The binder covered a surface of a bacterial glyoxalase formed by an exposed strand and its acidic turn, a largely hydrophobic helix, and the loop following that helix. All structures and binding effects described here came from computation rather than measurement.

Target sequence: MEKLNQVMLYVDDVEKAKAFWTETLEFVVVSETPLAEDYVAVEVSPTKDAETSLTIMAKEFIEKYSPEVNLGTPSLMFKEKNFDALYSKLNDLGLTGHDIVEMNGQRVFNFQDGQGNYFAVSD

Starting binder, an 86-residue miniprotein: SREHLEGMTFEVELRTLEGPETVEMDFEELMDLLAEALSEGSRVMAFYNPKKGEVLIVVAGKTSSILILVDEETGEDLMEEMAEMR

The two are predicted to dock like this:
Amino acid sequence: MEKLNQVMLYVDDVEKAKAFWTETLEFVVVSETPLAEDYVAVEVSPTKDAETSLTIMAKEFIEKYSPEVNLGTPSLMFKEKNFDALYSKLNDLGLTGHDIVEMNGQRVFNFQDGQGNYFAVSD
Amino acid sequence: SREHLEGMTFEVELRTLEGPETVEMDFEELMDLLAEALSEGSRVMAFYNPKKGEVLIVVAGKTSSILILVDEETGEDLMEEMAEMR
Repeated sequence: MEKLNQVMLYVDDVEKAKAFWTETLEFVVVSETPLAEDYVAVEVSPTKDAETSLTIMAKEFIEKYSPEVNLGTPSLMFKEKNFDALYSKLNDLGLTGHDIVEMNGQRVFNFQDGQGNYFAVSD
Repeated sequence: SREHLEGMTFEVELRTLEGPETVEMDFEELMDLLAEALSEGSRVMAFYNPKKGEVLIVVAGKTSSILILVDEETGEDLMEEMAEMR
């Protein structure tokens, strides 16, 4: 194995997730792939050159076509250079928990995507 | 096996952002289609449904995809043929 290529993120609303990751978090769209029954897989990454991308698919599609797949949100931690600005932005949108904490010499906060999926950011 | 595939007709769904089109094709036509898609850098995804004994194969380009819903044995044979196209 050479790298972590993609992480699958399963959501209730793919269009809403696309907007959150690209508009709120300023990720770029890498690809959009039509799937069965008008479902779409949307691949996003922090930059065009990012080593790892997120592939966003509807939970409903997976329930229909691959029902043994675990739909749980992966535990992901992102690194952000502009940590306090990102916290303030997400906090103003009501998408953070209440506390920034220190762990292993770095600051960490959690955020949600507006659909009940939770992620972490460190500095 | 390749021999079983050579006698089959495949129902193939071609999906673009304009919508789906279902086409029936034989093995040779399907192999030509898949070879062209893979040569253009398309990715292969497989969605297994053991309860139905089926697999949905998606050969995905950036804005379009080729979809094949078949039984698991046929799907395994198709995946092997595509692996040999590299």

The binder presented its β-sheet to the target's strand around Leu35 and helix around Phe61. Each variant was compared with its parent, the best design up to that point.

The first variant combined R43L, L56Y and K62E. In the parent, Arg43 formed a salt bridge with target Glu43, Leu56 lay against target Phe61 and Tyr65, and Lys62 shared a backbone hydrogen bond with target Glu32. The variant showed poorer predicted binding. It could not be placed reliably on the target. Lost charge pairing, crowding at the helix and a new acid near Glu32 were all plausible causes, but could not be separated.

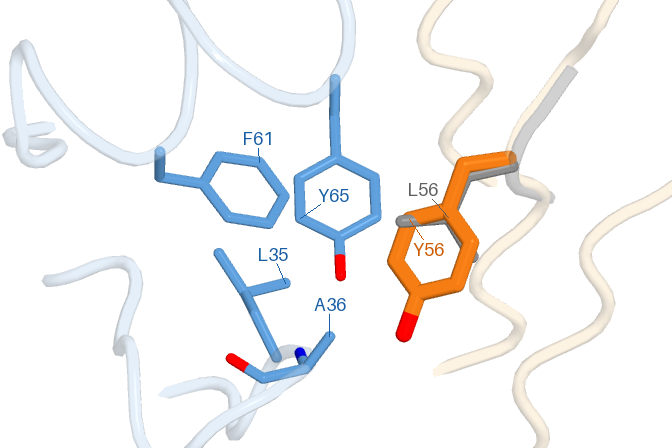
L56Y with target Leu35, Ala36, Phe61 and Tyr65, showing the old side chain in gray, the new one in orange and target residues in blue. The close-ups each come from a single predicted structure, whose polar contacts are dashed; the description keeps to bonds found in a majority of the models.

R43F changed only the binder arginine that paired with target Glu43. In a word, the predicted outcome was worse. The phenylalanine merely grazed target Gln6, suggesting that an uncharged ring had little to offer this polar patch in place of the salt bridge.

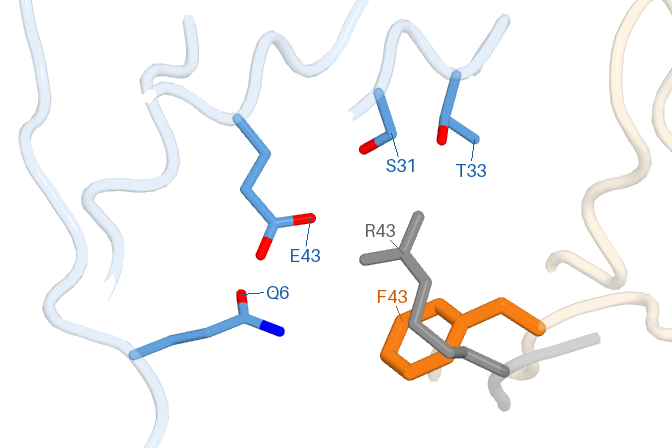
R43F with target Gln6, Ser31, Thr33 and Glu43.

S65F replaced a serine on the binder's fifth strand that hydrogen-bonded to the backbone of target Pro34. With this mutation, the binder was expected to bind much less avidly. No dependable binding mode emerged, probably because a site so close to the target backbone had no room for a ring.

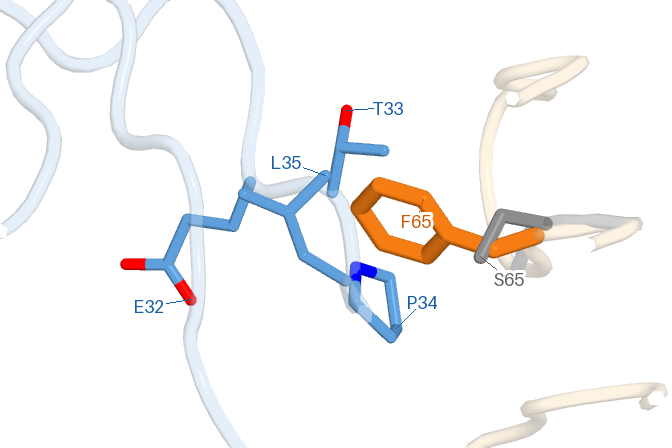
S65F laid onto the parent's pose, with target Glu32, Thr33, Pro34 and Leu35.

L17I altered a binder loop residue that only brushed target Pro34. Following the mutation, the binder was predicted to bind about as tightly as the parent, which was retained. Isoleucine made no persistent target contact, but there had apparently been little to lose.

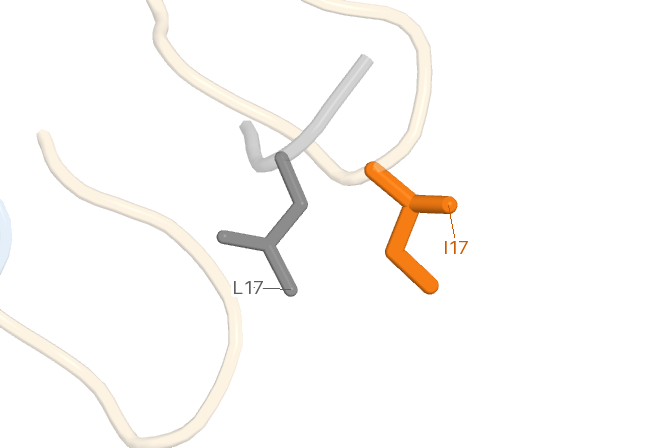
L17I, with the parent laid onto the variant's pose and no target residue near enough to draw.

F47L changed a residue on the binder's third strand that nestled among target Met57, Phe61, Ile62, Tyr65 and Ser66. The variant showed far poorer predicted binding. Its position on the target was uncertain. Leucine is hydrophobic too, but it probably lacked the reach and flat face needed to span this patch.

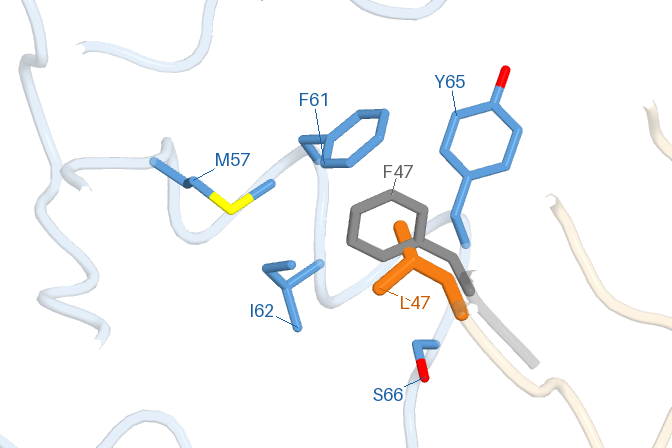
F47L with target Met57, Phe61, Ile62, Tyr65 and Ser66.

F47A reduced the same side chain, with the same partners, to a methyl group. The computed result was much worse. Again no reliable complex was obtained, consistent with the ring supplying much of the interface's buried nonpolar surface.

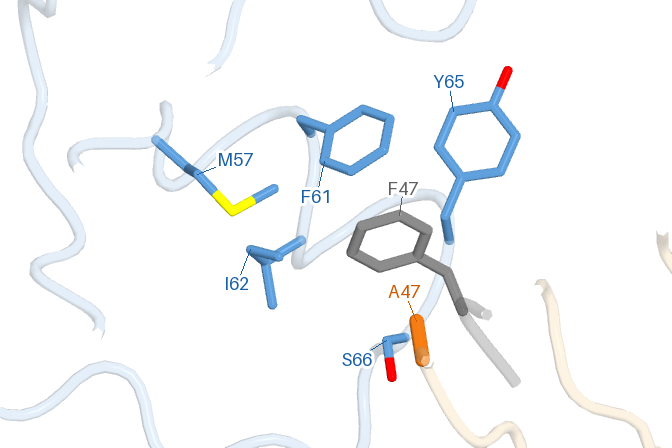
F47A with target Met57, Phe61, Ile62, Tyr65 and Ser66.

S65T added a methyl group to the binder serine bonded to target Pro34. The model suggested that this variant might well bind just as before, and the parent was kept. Threonine touched Pro34 only lightly, and binder Arg15 lost its hydrogen bond to the backbone of target Leu35. Taken with S65F, this suggested that small size mattered more here than the serine's hydrogen bond.

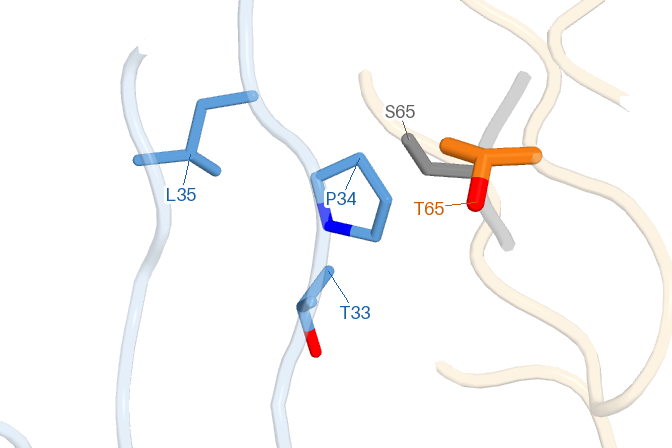
S65T with target Thr33, Pro34 and Leu35.

P50R replaced a binder loop proline that rested against target Glu68. Following this mutation, the binder was predicted to bind more tightly, and the variant became the parent. Arg50 and its neighbor Lys51 each gained a backbone hydrogen bond to Glu68. Proline lacks an amide hydrogen and restricts the main chain, so its removal may have let the loop form these bonds. The positive charge may also have helped, although no salt bridge appeared.

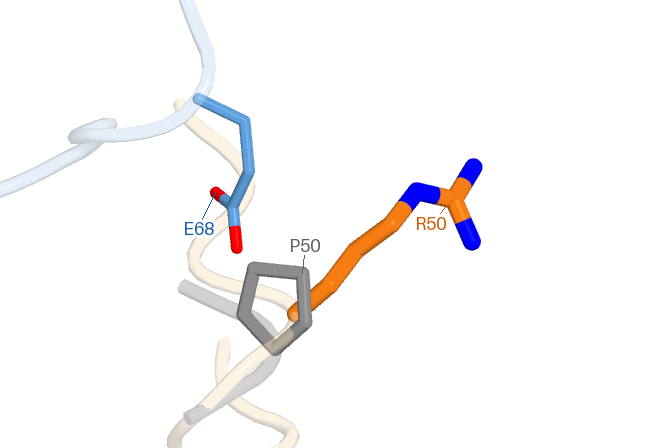
P50R with target Glu68.

F47Y added a hydroxyl to the binder ring that, in the new parent, contacted target Leu35, Met57, Phe61 and Ile62. The variant showed far poorer predicted binding. It had no well-defined placement, so aromatic character alone seemed insufficient. The hydroxyl may have clashed, or been buried without a hydrogen-bonding partner.

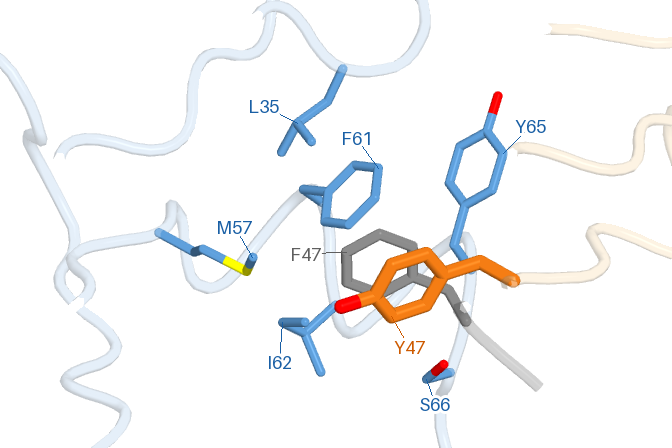
F47Y with target Leu35, Met57, Phe61, Ile62, Tyr65 and Ser66.

S42A, A46V and L67V were introduced together. Binder Ser42 and Ala46 had no lasting target contacts, while Leu67, on the fifth strand, lay against target Leu35 and Ala36. The predicted verdict was better, and all three were carried forward. Ala42 and Val46 still made no regular contact, and Val67 kept only Ala36. However, binder Met45 now met target Leu35, Leu56 reached Ala36, and Ser65 settled against Pro34. Valine favors β-strands, and the sheet may have seated more closely, but no single mutation could be credited.

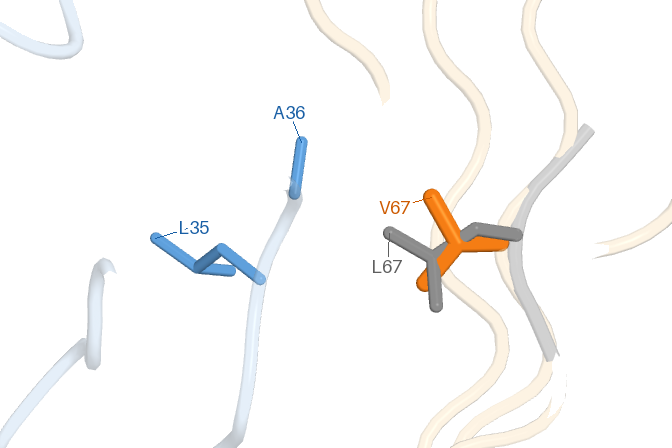
L67V with target Leu35 and Ala36.

N49H changed the residue near the end of the binder's third strand that leaned on target Pro67. With it, the binder was expected to bind about as avidly as before, and the parent stood. Histidine kept Pro67 and added target Tyr65. That gain may have been offset elsewhere, as binder Arg43 lost a hydrogen bond to target Ser31, Ser65 lost its packing with Pro34, and Val67 parted from Ala36.

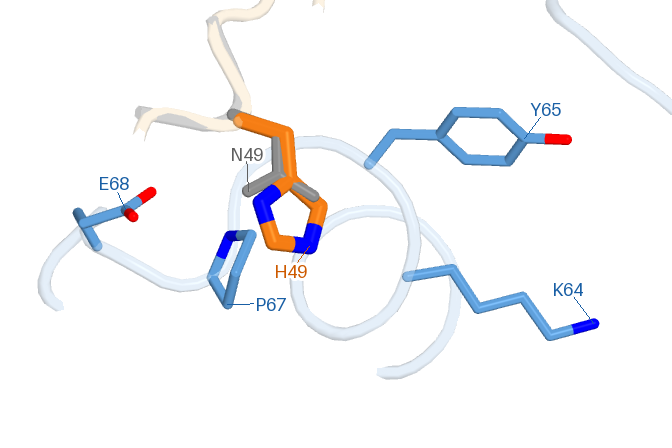
N49H with target Lys64, Tyr65, Pro67 and Glu68.

R43K replaced the binder arginine that now hydrogen-bonded to target Ser31 and Thr33 as well as pairing with Glu43. Following the mutation, the binder was predicted to bind about as tightly as the parent, and arginine was retained. Lysine preserved the salt bridge but neither hydrogen bond. Together with R43F, this implied that positive charge was the more useful feature.

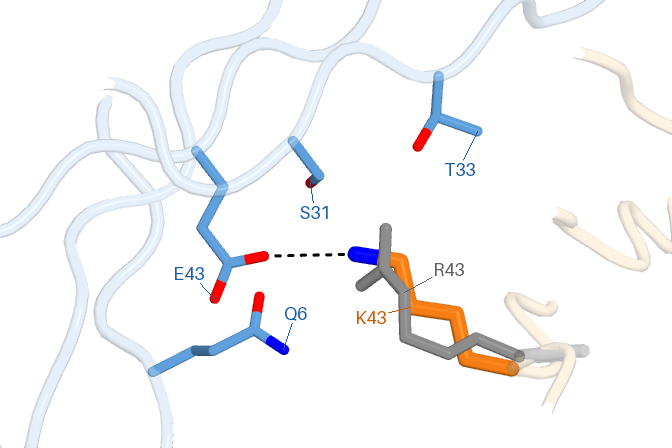
R43K with target Gln6, Ser31, Thr33 and Glu43.

N49Q lengthened the binder side chain beside target Pro67 by one methylene. The variant showed far poorer predicted binding. Glutamine moved from Pro67 to target Tyr65, which binder Phe47 also contacted, while Arg50 and Lys51 both lost their backbone hydrogen bonds to target Glu68. The longer side chain probably displaced the binder's adjoining loop.

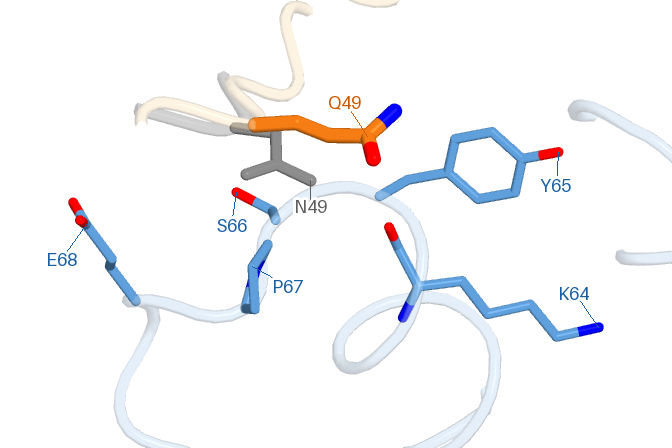
N49Q with target Lys64, Tyr65, Ser66, Pro67 and Glu68.

N49M put a flexible, nonpolar side chain in place of the same asparagine next to target Pro67. In a word, the computed outcome was worse. Methionine likewise traded Pro67 for target Tyr65, and binder Phe47 again picked up Tyr65. Backbone hydrogen bonds from binder Tyr48 to target Ser66 and from Arg50 to Glu68 disappeared, as did the bond from Arg43 to Ser31. Asparagine and histidine, both compact and planar, appeared to preserve a loop arrangement that the longer chains disturbed.

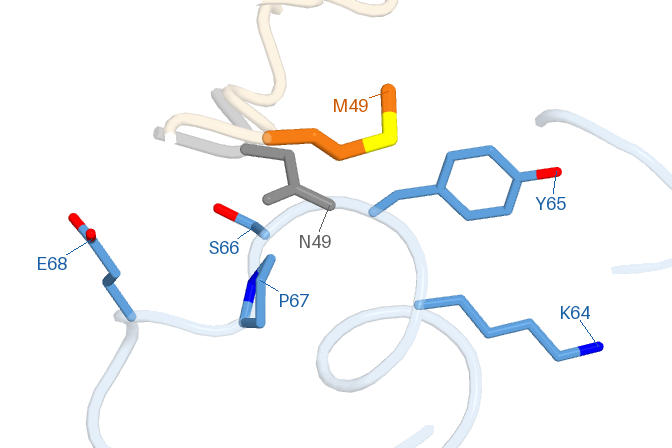
N49M with target Lys64, Tyr65, Ser66, Pro67 and Glu68.

The next variant combined M45I, F47W and L56R. In the parent, Met45 touched target Leu35; Phe47 contacted Met57, Phe61, Ile62 and Ser66; and Leu56 lay against Ala36, Phe61 and Tyr65. With these mutations, the binder was expected to bind much less avidly. No trustworthy arrangement of the complex was found. An oversized ring or a charge buried in the hydrophobic patch could each have explained this, and the effect of M45I was unresolved.

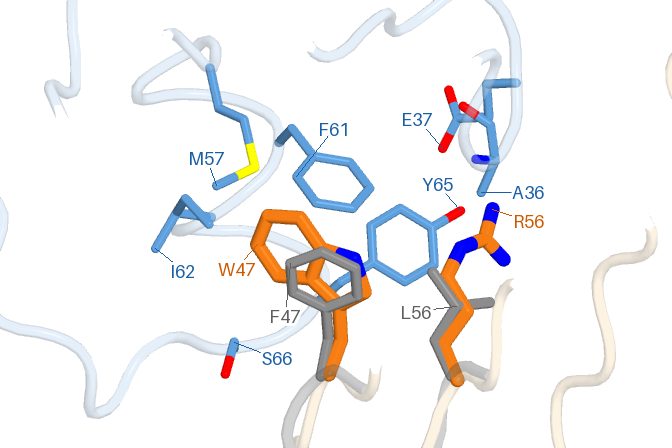
F47W and L56R laid onto the parent's pose, with target Ala36, Glu37, Met57, Phe61, Ile62, Tyr65 and Ser66.

F47M substituted a flexible chain for the binder ring that contacted target Met57, Phe61, Ile62 and Ser66. Following this mutation, the binder was predicted to bind far less tightly. Methionine retained only Phe61. As with the earlier substitutions, this pointed to a site that needed phenylalanine's shape as well as its hydrophobicity.

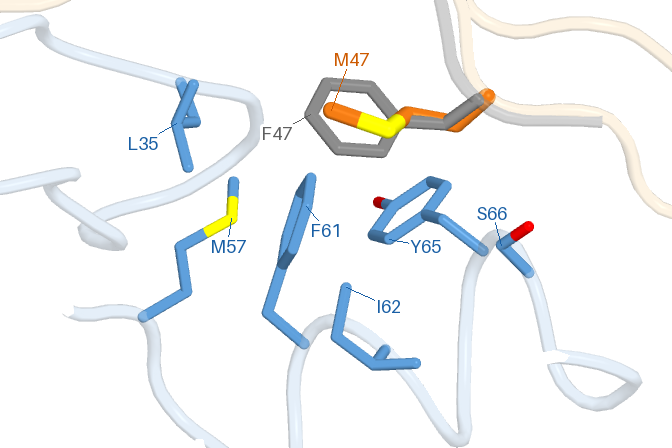
F47M with target Leu35, Met57, Phe61, Ile62, Tyr65 and Ser66.

P20A replaced a proline on the binder's second strand that had no sustained contact with the target. The variant showed better predicted binding and was adopted. Ala20 also stayed clear of the target, but nearby binder Leu17 gained contact with target Glu32, while Arg43 lost its hydrogen bond to Ser31. Removing proline may have relaxed the strand and the preceding loop, although the contacts alone did not establish a cause.

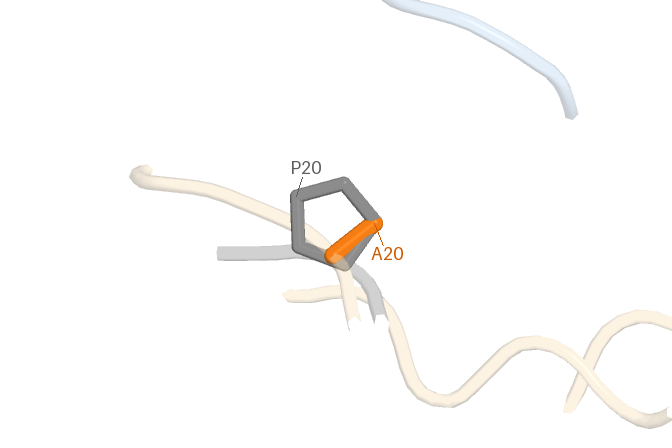
P20A, with no target residue near enough to draw.

This last variant was the best design overall. It carried P20A, S42A, A46V, P50R and L67V, and its predicted binding was far better than that of the starting binder, with a confidently modelled interface.

Final binder: SREHLEGMTFEVELRTLEGAETVEMDFEELMDLLAEALSEGARVMVFYNRKKGEVLIVVAGKTSSIVILVDEETGEDLMEEMAEMR

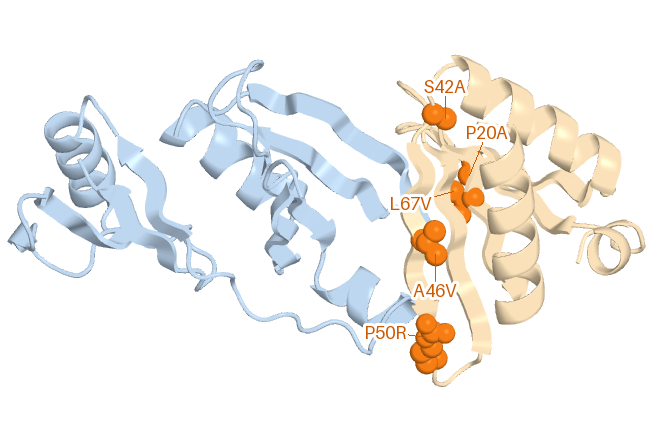
The final complex, with the target in pale blue, the binder in pale orange and side chains that differ from the start as orange spheres.

Overall, the predictions favored phenylalanine at binder position 47, set against target Met57, Phe61, Ile62 and Ser66; smaller, more flexible or hydroxylated replacements all fared much worse. Nonpolar residues surrounded it, with binder Met45 and Val58 on target Leu35, Val67 on Ala36, and Leu56 on Ala36, Phe61 and Tyr65. Tyrosine and arginine at position 56 were unfavorable in combinations but were never tested alone.

At the target's Ser66–Glu68 loop, the predictions favored backbone hydrogen bonds from binder residues 48, 50 and 51, with arginine over proline at 50 and asparagine or histidine over glutamine or methionine at 49. Along the target's strand, they favored a small residue at binder position 65 and a basic one at 43, although Arg43 bonded only to target Thr33 in the final model; phenylalanine was disfavored at both. Binder Arg15, never varied, paired with target Asp38 and bonded to the backbone of Leu35 and Glu37, while Leu17 came to rest on Glu32, Pro34 and Val40. The predicted gains came from leaving Phe47 in place, replacing prolines at 20 and 50, and making modest changes in and beside the binder's sheet.